The binder covers a broad, mostly greasy face of Transfer Agent, a protein from Robiginitomaculum sp. Several helices and the loops between them build this face, and a few charged residues are scattered across it. Every structure and binding effect described here is computed; none has been measured.

Target sequence: MSTINRPRGETGLCINGKTYALCLTLGALAQIETVLETSSLDDLSARLRQLRAADVLMVLEALLMGGGNPLSEAELQAANIDPAQTASAIAQAFSSAMKDI
Starting binder sequence, 85 residues: MSLRDLLRALRRVLRAARSRSDPEFSEAIEILERLAERAVERLERAERRGDGRSSRRLERFARFALFIAFAIASYNVRVVRERSR

Predicted starting complex, target first:
Amino acid sequence: MSTINRPRGETGLCINGKTYALCLTLGALAQIETVLETSSLDDLSARLRQLRAADVLMVLEALLMGGGNPLSEAELQAANIDPAQTASAIAQAFSSAMKDI
Amino acid sequence: MSLRDLLRALRRVLRAARSRSDPEFSEAIEILERLAERAVERLERAERRGDGRSSRRLERFARFALFIAFAIASYNVRVVRERSR
């Protein structure tokens, strides 16, 4: 169990009954950015229109790394996580980090 | 294609799925959609004044927000289908 530091931009998410910190750090951002390095907006559009649910797990993995307690994509696939809470926590982590941009 | 076109595409996905979505999913996607729209608006202003540094930063942010919003939207579709079985 960890304390969530909201001024640092952390948000909490319960995974398998334990609260993890999510944070969009520079490392988490770099990990997500690797996926987004496309040569054109047409390529990005084609990827996004595929509506790939697995992309949420990659994002969650990056944010958990930023929060200091990483879980692998395989662990996340097997985990008991409330989907609505997941969506909310991801959006909050992004919103918090991006208010300074 | 432009980032504003992609933002319009996201809005169509949100409209089509709103009545079937858990409110928390819809709210999360809408937060990211509003952040993306703000970034696109600021990008357009930065481009008009020739501020390349701001333009690059705002474009990157808009790409992230749209990517995350679409990822969450697709997760929502999968969850809704699995609950219906």
């Amino acid at each position: 169990m960890s304390t969530i530091n909201r001024p640092r931009g952390e948000t909490g998410l319960c995974i398998n009954g334990k609260t993890y910190a999510l944070c969009l750090t520079l490392g988490a951002l770099a990990q997500i950015e690797t996926v987004l390095e496309t040569s054109s907006l047409d390529d990005l559009s084609a990827r996004l229109r595929q509506l790939r649910a697995a992309d949420v797990l990659m994002v969650l993995e990056a944010l958990l790394m930023g929060g200091g307690n990483p879980l692998s994509e395989a662990e996340l696939q097997a985990a008991n996580i409330d989907p609505a809470q997941t969506a909310s926590a991801i959006a909050q982590a992004f919103s918090s980090a991006m208010k300074d941009i | 294609m432009s980032l504003r076109d992609l933002l319009r595409a996201l809005r169509r996905v949100l409209r089509a799925a709103r009545s079937r979505s858990d409110p928390e999913f819809s709210e999360a996607i809408e937060i990211l959609e509003r952040l993306a729209e703000r970034a696109v608006e600021r990008l357009e202003r930065a481009e008009r004044r020739g501020d390349g540094r701001s333009s690059r930063r705002l474009e990157r942010f808009a790409r992230f927000a749209l990517f995350i919003a679409f990822a969450i939207a697709s997760y929502n579709v999968r969850v809704v289908r699995e609950r219906s079985r």

On the target, Leu29, Ile32, Leu36, Leu48, Met58 and Val59 form a greasy centre. To one side lies a helix carrying Ala84, Ala87, Ala91 and Phe94, which leads to Met98 and the chain end at Ile101. To the other side, Leu41, Leu44 and Ser45 lead to the loop at Leu51 and Arg52. Charge comes from Glu33, Arg49, Asp55 and Asp82.

The binder is a bundle of three helices. Helix 1 lies over Leu41 to Leu48, helix 2 runs along the alanine-rich helix, and helix 3 crosses the centre. Each mutant below is compared with the parent, meaning the best design so far, and an edit is carried forward only if its mutant becomes the new parent.

The first mutant combines Ile72 to Val and Ser74 to Arg, both on helix 3. Predicted affinity falls, and the parent stays. Val72 still touches the target's Ala87, as Ile72 does. Ser74 packs against Leu51 and Arg52 and hydrogen-bonds to the backbone of Arg52, whereas Arg74 keeps only Leu51. A long, charged side chain may suit this spot less well than a small polar one, but the pair cannot be separated.

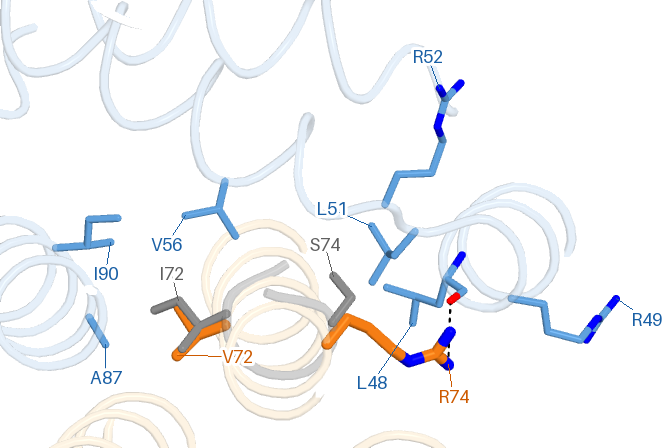
The binder's Ser74 to Arg and Ile72 to Val edits are shown with old side chains in gray, new ones in orange, and target residues Leu48, Arg49, Leu51, Arg52, Val56, Ala87 and Ile90 in blue. Throughout, dashed lines are the polar contacts of just the one model drawn; the text follows the consensus of the predictions, so the two can differ.

Next comes Phe70 to Trp, in the middle of helix 3. This mutant is expected to be a weaker binder, so Phe70 remains. Phe70 packs on the target's Leu48; Trp70 keeps that contact and adds Leu51. The extra contact does not pay off in the prediction, perhaps because the larger ring system is too big for the space.

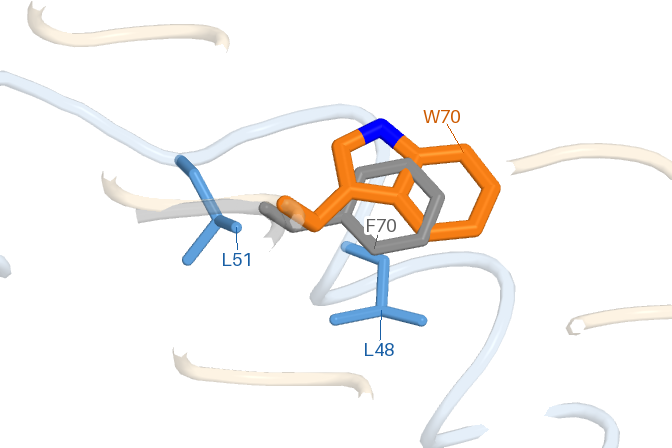
The binder's Phe70 to Trp edit is shown beside target residues Leu48 and Leu51.

Ala28 to Tyr places a large aromatic side chain on helix 2, where it faces the target's alanine-rich helix. The edit is predicted to be highly damaging and is dropped. Ala28 rests on Ala87, and Tyr28 touches both Ala87 and Ser88. Since no contact is lost, bulk is the likeliest problem: a small residue lets the two helices sit close.

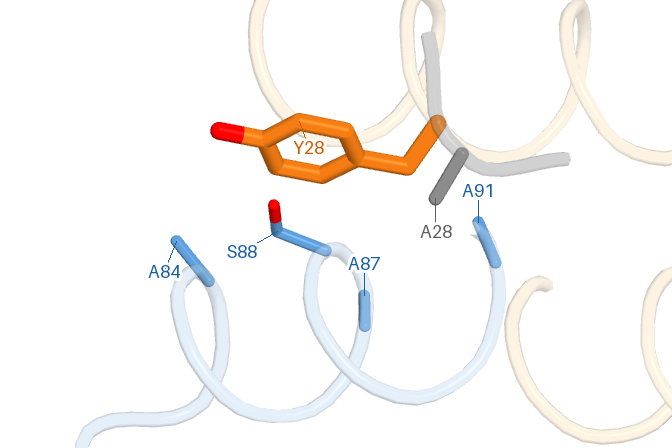
The binder's Ala28 to Tyr edit is shown beside target residues Ala84, Ala87, Ser88 and Ala91.

Another mutant joins Leu3 to Ile on helix 1 with Arg60 to Tyr near the start of helix 3. Predicted binding is sharply reduced, and neither edit is kept. In the parent, Leu3 packs on the target's Leu41 and Arg60 forms a salt bridge with Glu33. The mutant is not modelled reliably enough to show what replaces these contacts, so the drop cannot be assigned to either edit.

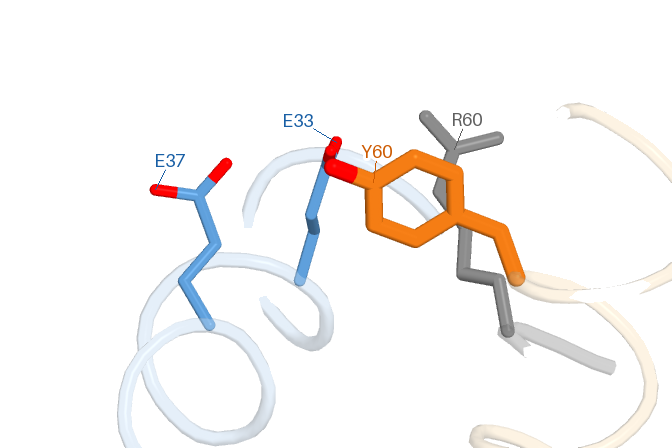
The binder's Arg60 to Tyr edit is shown beside target residues Glu33 and Glu37.

With Arg57 to Met, at the beginning of helix 3, predicted affinity is essentially unchanged, and the parent stands. Both side chains only graze the target's Ile101. Exchanging charge for a greasy chain seems to matter little at such a thin contact.

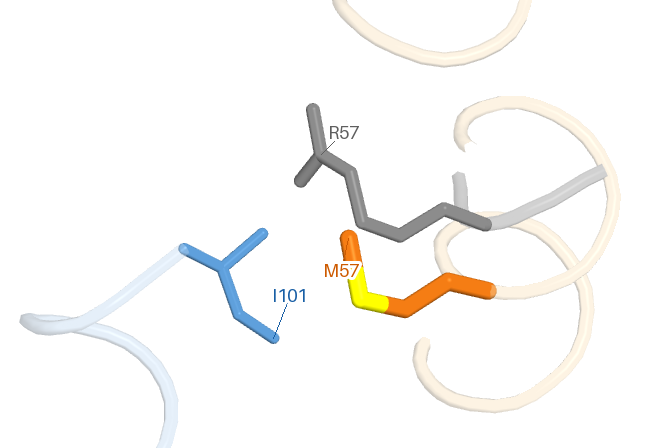
The binder's Arg57 to Met edit is shown beside target residue Ile101.

Phe70 is tested again, this time as Phe70 to Ala. The mutant is predicted to bind less well, and Phe70 stays. Ala70 still reaches the target's Leu48, but with far less greasy surface than Phe. Trp, which is larger, also lowers predicted affinity here, so the site appears to favor a side chain of about Phe's size.

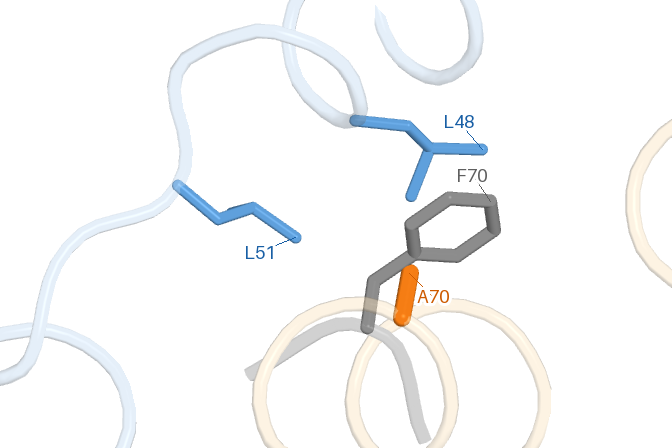
The binder's Phe70 to Ala edit is shown beside target residues Leu48 and Leu51.

Phe64 to Leu changes a residue of helix 3 that lies over the greasy centre. Predicted affinity rises, and this mutant becomes the new parent. Phe64 packs on the target's Leu29, Glu33, Leu36 and Phe94. Leu64 keeps three of these, giving up Leu36 and gaining Ile32. A smaller, flexible aliphatic chain may simply fit better among these neighbors than a flat ring.

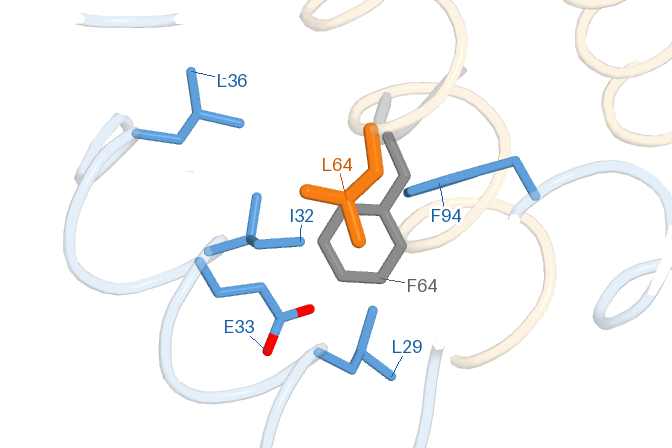
The binder's Phe64 to Leu edit is shown beside target residues Leu29, Ile32, Glu33, Leu36 and Phe94.

Ala65 to Ser, one position further along, is predicted to be tolerated, with no real change in binding, and the parent keeps Ala65. Ala65 has no steady contact with the target, and Ser65 only brushes Phe94. One added hydroxyl at a site that does so little has little to alter.

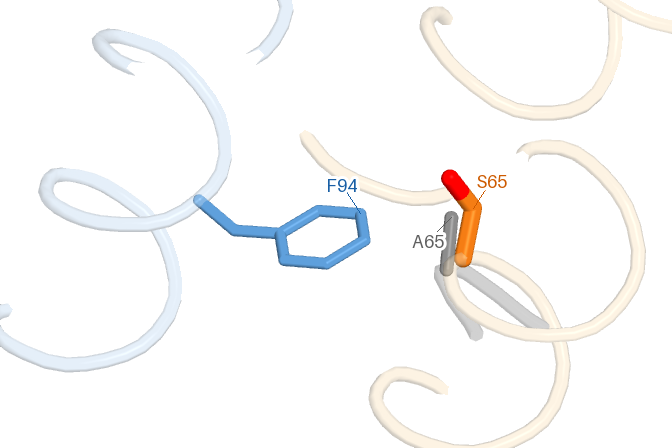
The binder's Ala65 to Ser edit is shown beside target residue Phe94.

A double mutant takes Leu6 to Ile on helix 1 together with Ile72 to Val on helix 3. It is expected to be a weaker binder than the parent, which is retained. Leu6 packs on the target's Leu44, Ser45 and Leu48, while Ile6 loses Leu48. Val72 holds on to Ala87, but Ser74 loses its hydrogen bond to the backbone of Leu51. The shorter reach of Ile6 may contribute, though the pair leaves this open.

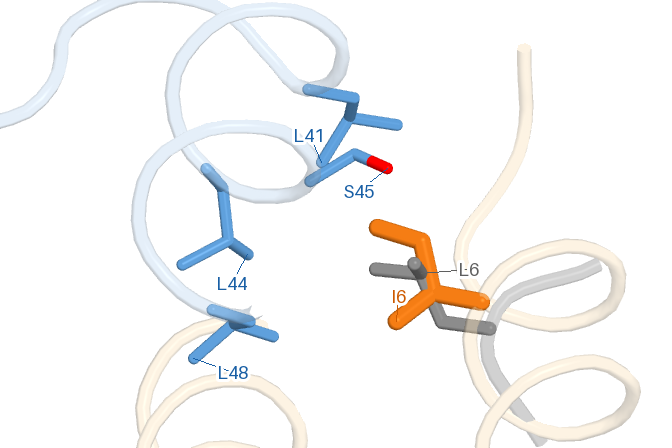
The binder's Leu6 to Ile edit is shown beside target residues Leu41, Leu44, Ser45 and Leu48.

Ile72 to Pro tests the same helix 3 position alone. Predicted affinity falls steeply, and Ile72 stays. The contact with the target's Ala87 disappears, leaving Pro72 just grazing Val56. Distant contacts shift too: Met1 leaves Ser45 and Leu32 leaves Phe94. Proline disrupts helices, so a disturbed helix 3 is a likely cause.

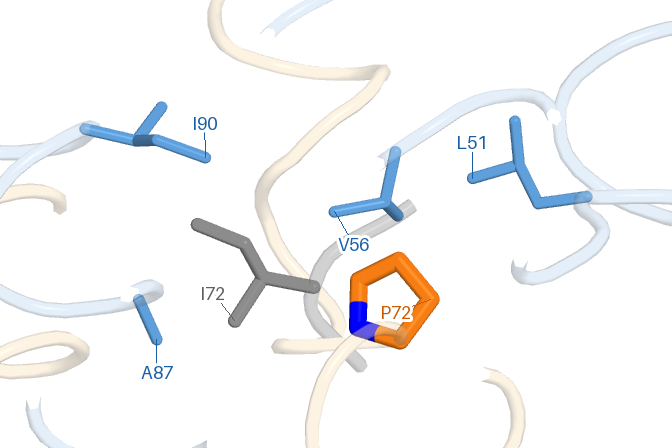
The binder's Ile72 to Pro edit is shown beside target residues Leu51, Val56, Ala87 and Ile90.

For Val79 to Ile, near the end of helix 3, predicted binding is about the same, and the parent is not replaced. Val79 and Ile79 both pack on the target's Pro83, while nearby Ser74 loses its contact with Leu51. One extra carbon on a similar greasy chain makes no clear difference.

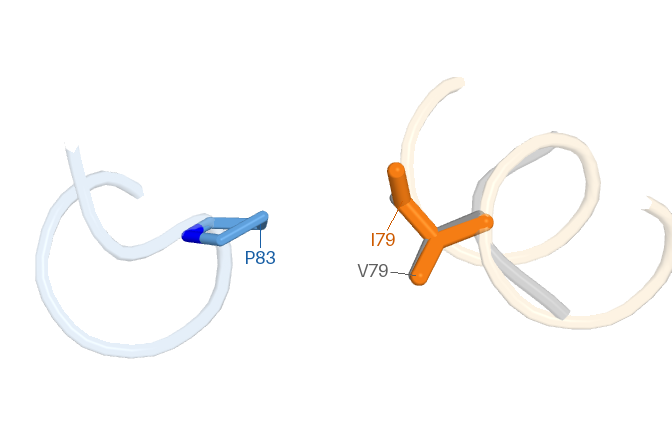
The binder's Val79 to Ile edit is shown beside target residue Pro83.

Arg57 to Lys returns to the start of helix 3 and keeps the positive charge. Predicted affinity neither rises nor falls noticeably, so Arg57 remains. Arg57 barely reaches the target's Ile101, and Lys57 has no steady contact at all. Like Met before it, Lys suggests that this edge position carries little of the binding.

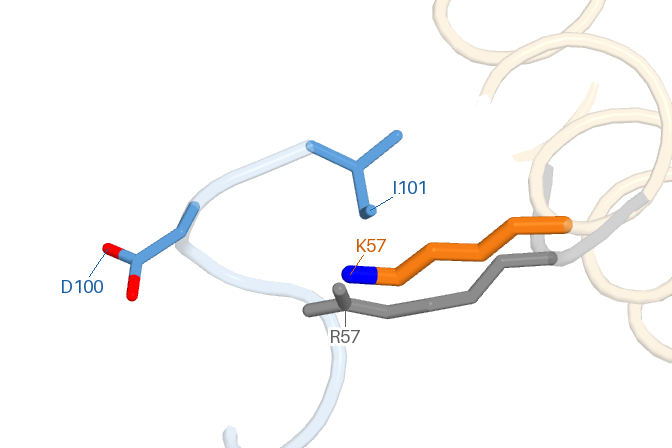
The binder's Arg57 to Lys edit is shown beside target residues Asp100 and Ile101.

Arg60 to Phe revisits the salt bridge with the target's Glu33. The edit is predicted to be neutral, and the parent keeps Arg60. Phe60 packs on Leu29 and Glu33 instead, but Arg63 loses its hydrogen bond to the backbone of Ser39, Leu64 loses Leu29, and Phe67 loses Ile32. New greasy contact may offset the lost charge pairing and these smaller losses.

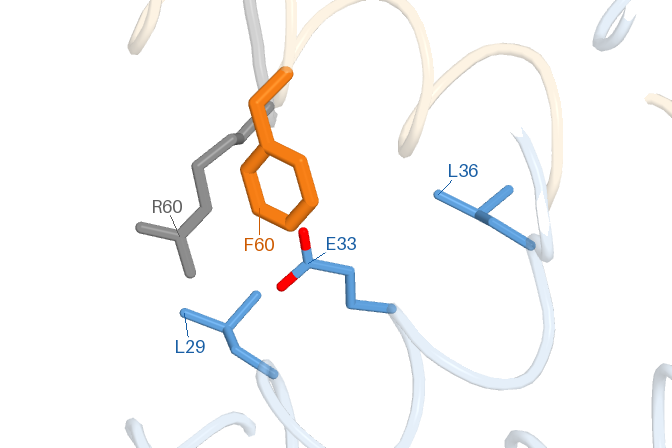
The binder's Arg60 to Phe edit is shown beside target residues Leu29, Glu33 and Leu36.

Two helix 3 edits, Ile72 to Val and Arg78 to Ser, make up another mutant. Predicted binding is improved, and both edits pass into the new parent. Val72 packs on the target's Ala87 and also on Ile90, which Ile72 does not touch. Residue 78 hardly meets Ala53 either way. Elsewhere, Val13 gains Leu51 and Glu24 gains Ser88, but Ser74 loses its hydrogen bond to the backbone of Leu51 and Tyr75 loses Ala53. These mixed changes do not explain the gain, and neither edit can claim it alone.

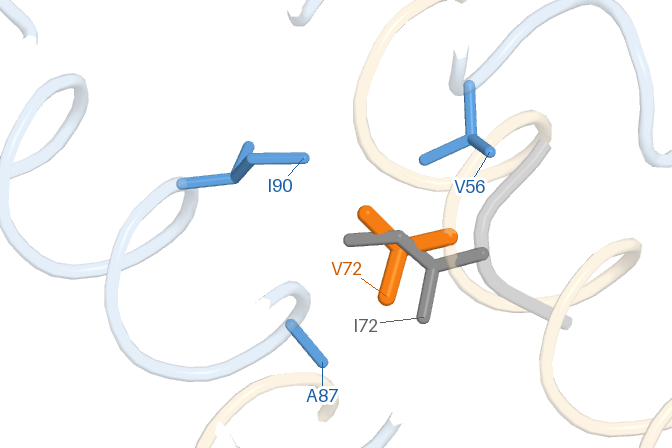
The binder's Ile72 to Val edit is shown beside target residues Val56, Ala87 and Ile90.

Leu32 to Arg puts a positive charge on the face of helix 2 that meets the target's Ala91 and Phe94. Predicted affinity decreases greatly, and Leu32 is kept. The model gives no reliable placement for the mutant, so its contacts cannot be read. A charged side chain is plainly a poor match for such greasy neighbors, which is the probable reason.

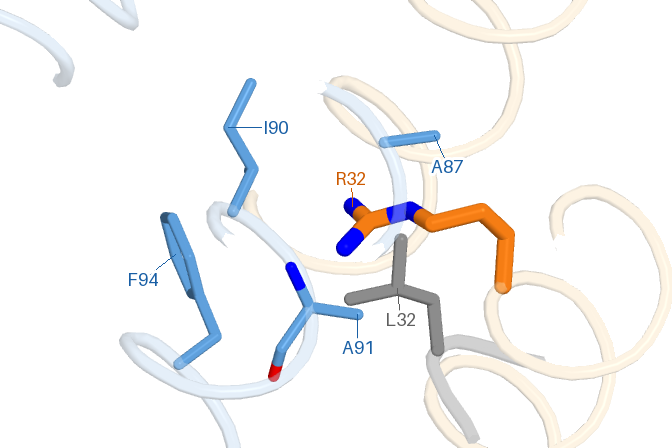
The binder's Leu32 to Arg edit is shown beside target residues Ala87, Ile90, Ala91 and Phe94.

A further pair is Leu32 to Met on helix 2 and Ser74 to Phe on helix 3. The mutant is predicted to bind more weakly, and the parent holds. Met32 keeps both Ala91 and Phe94 on the target. Phe74 keeps Leu51 but loses Arg52, while Met1 and Leu6 lose contacts with Ser45 and Leu48. The bulk of Phe74 may push the fit aside, but the two edits are not tested apart.

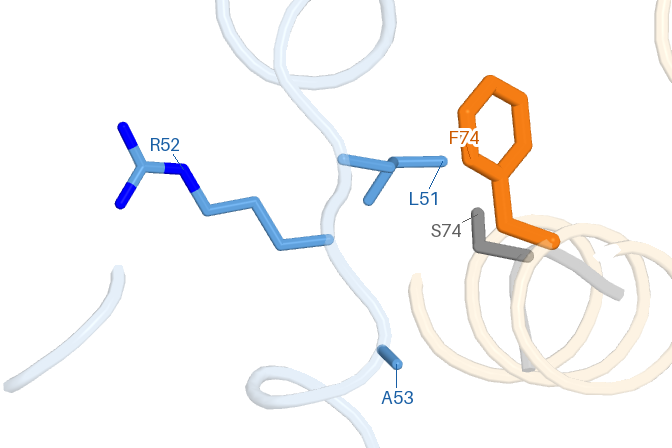
The binder's Ser74 to Phe edit is shown beside target residues Leu51, Arg52 and Ala53.

Arg34 to Glu and Arg42 to Lys together change two charged positions on helix 2. Predicted binding is unchanged overall, and neither edit is adopted. Residue 34 has no steady contact with the target in either form. Arg42 packs on Ile101, and Lys42 does the same while also hydrogen-bonding to its backbone. Lys keeps the positive charge and a long chain, which may be enough here.

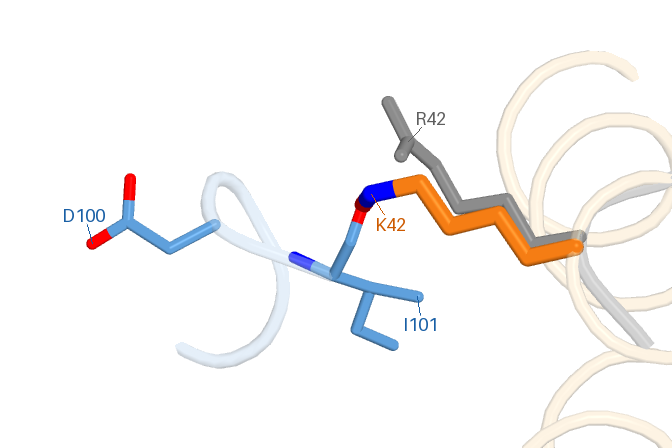
The binder's Arg42 to Lys edit is shown beside target residues Asp100 and Ile101.

Ser2 to Leu, just before helix 1, is paired with Phe61 to Tyr on helix 3. Together they are predicted to be tolerated without a clear gain or loss, and the parent stays. Leu2 packs on the target's Leu41 and Ser45, but Met1 gives up those same two residues. Tyr61 keeps Phe61's contacts with Met98 and Ile101. The new contacts thus appear largely to replace old ones.

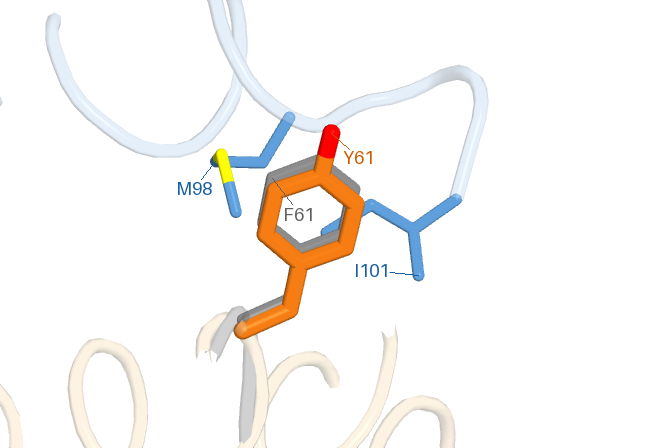
The binder's Phe61 to Tyr edit is shown beside target residues Met98 and Ile101.

Phe25 to Tyr adds a hydroxyl to an aromatic residue on helix 2. Predicted affinity drops, and Phe25 is retained. Phe25 packs on the target's Pro83, Ala84 and Ala87; Tyr25 loses Pro83, although neighboring Glu24 gains Gln85. The added polarity probably sits poorly in this greasy corner.

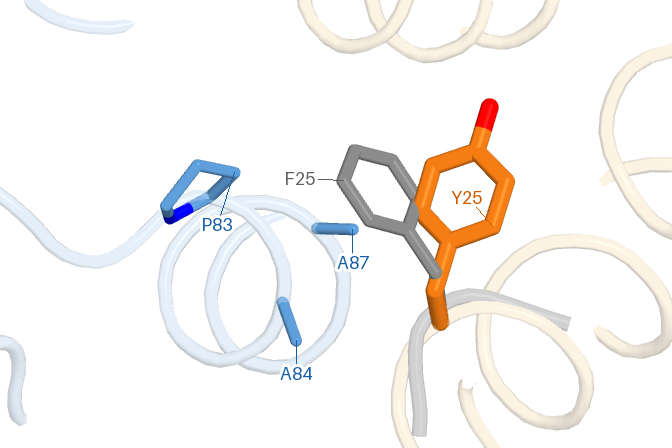
The binder's Phe25 to Tyr edit is shown beside target residues Pro83, Ala84 and Ala87.

The best design therefore carries three edits relative to the start: Phe64 to Leu, Ile72 to Val and Arg78 to Ser. It is predicted to be a far stronger binder than the starting design, and its interface is modelled with confidence.

Final binder sequence: MSLRDLLRALRRVLRAARSRSDPEFSEAIEILERLAERAVERLERAERRGDGRSSRRLERFARLALFIAFAVASYNVSVVRERSR

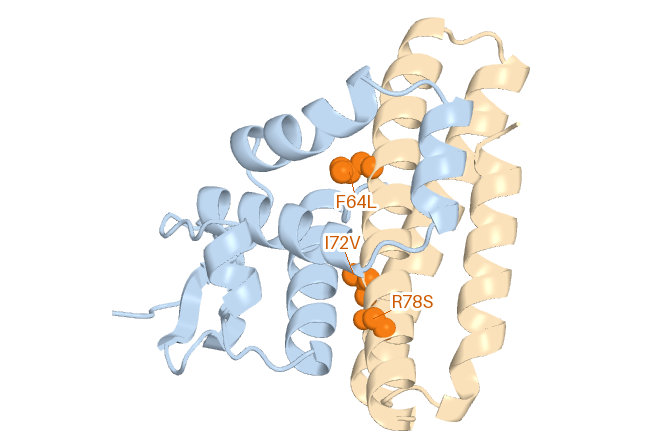
The whole final complex is shown with the target in pale blue, the binder in pale orange, and the side chains that differ from the start as orange spheres.

What this target wants, as far as the predictions show, is a greasy helix 3 across its centre and a closely packed helix 2 beside its alanine-rich helix. On helix 3, they favor Leu over Phe at position 64, and Phe over both Trp and Ala at position 70. Position 72 needs a residue that suits a helix: Pro is strongly disfavored. Val is part of the best design, but it also appears in two weaker pairs and is never tried alone, so its advantage over Ile is unproven.

On helix 2, the predictions favor small Ala at position 28, Phe rather than Tyr at 25, and a greasy side chain at 32, where Arg is very costly. Leu at positions 3 and 6 and Ser at 74 look worth keeping, though every alternative there is tried only alongside another edit. Phe67, Ile68 and Tyr75 also make broad contacts, but no edit tests them.

Other positions leave more freedom. Residues 57, 65 and 79 accept the changes tried, and position 60 accepts Phe in place of the salt bridge with Glu33. Tyr at 61 and Lys at 42 also appear acceptable, each within a neutral pair. The main things to avoid are charge facing Ala91 and Phe94, bulk against Ala87 at position 28, and proline within helix 3. An added contact is not a reliable sign of gain: Trp70 and Tyr28 both touch more of the target, yet both are predicted to bind less well.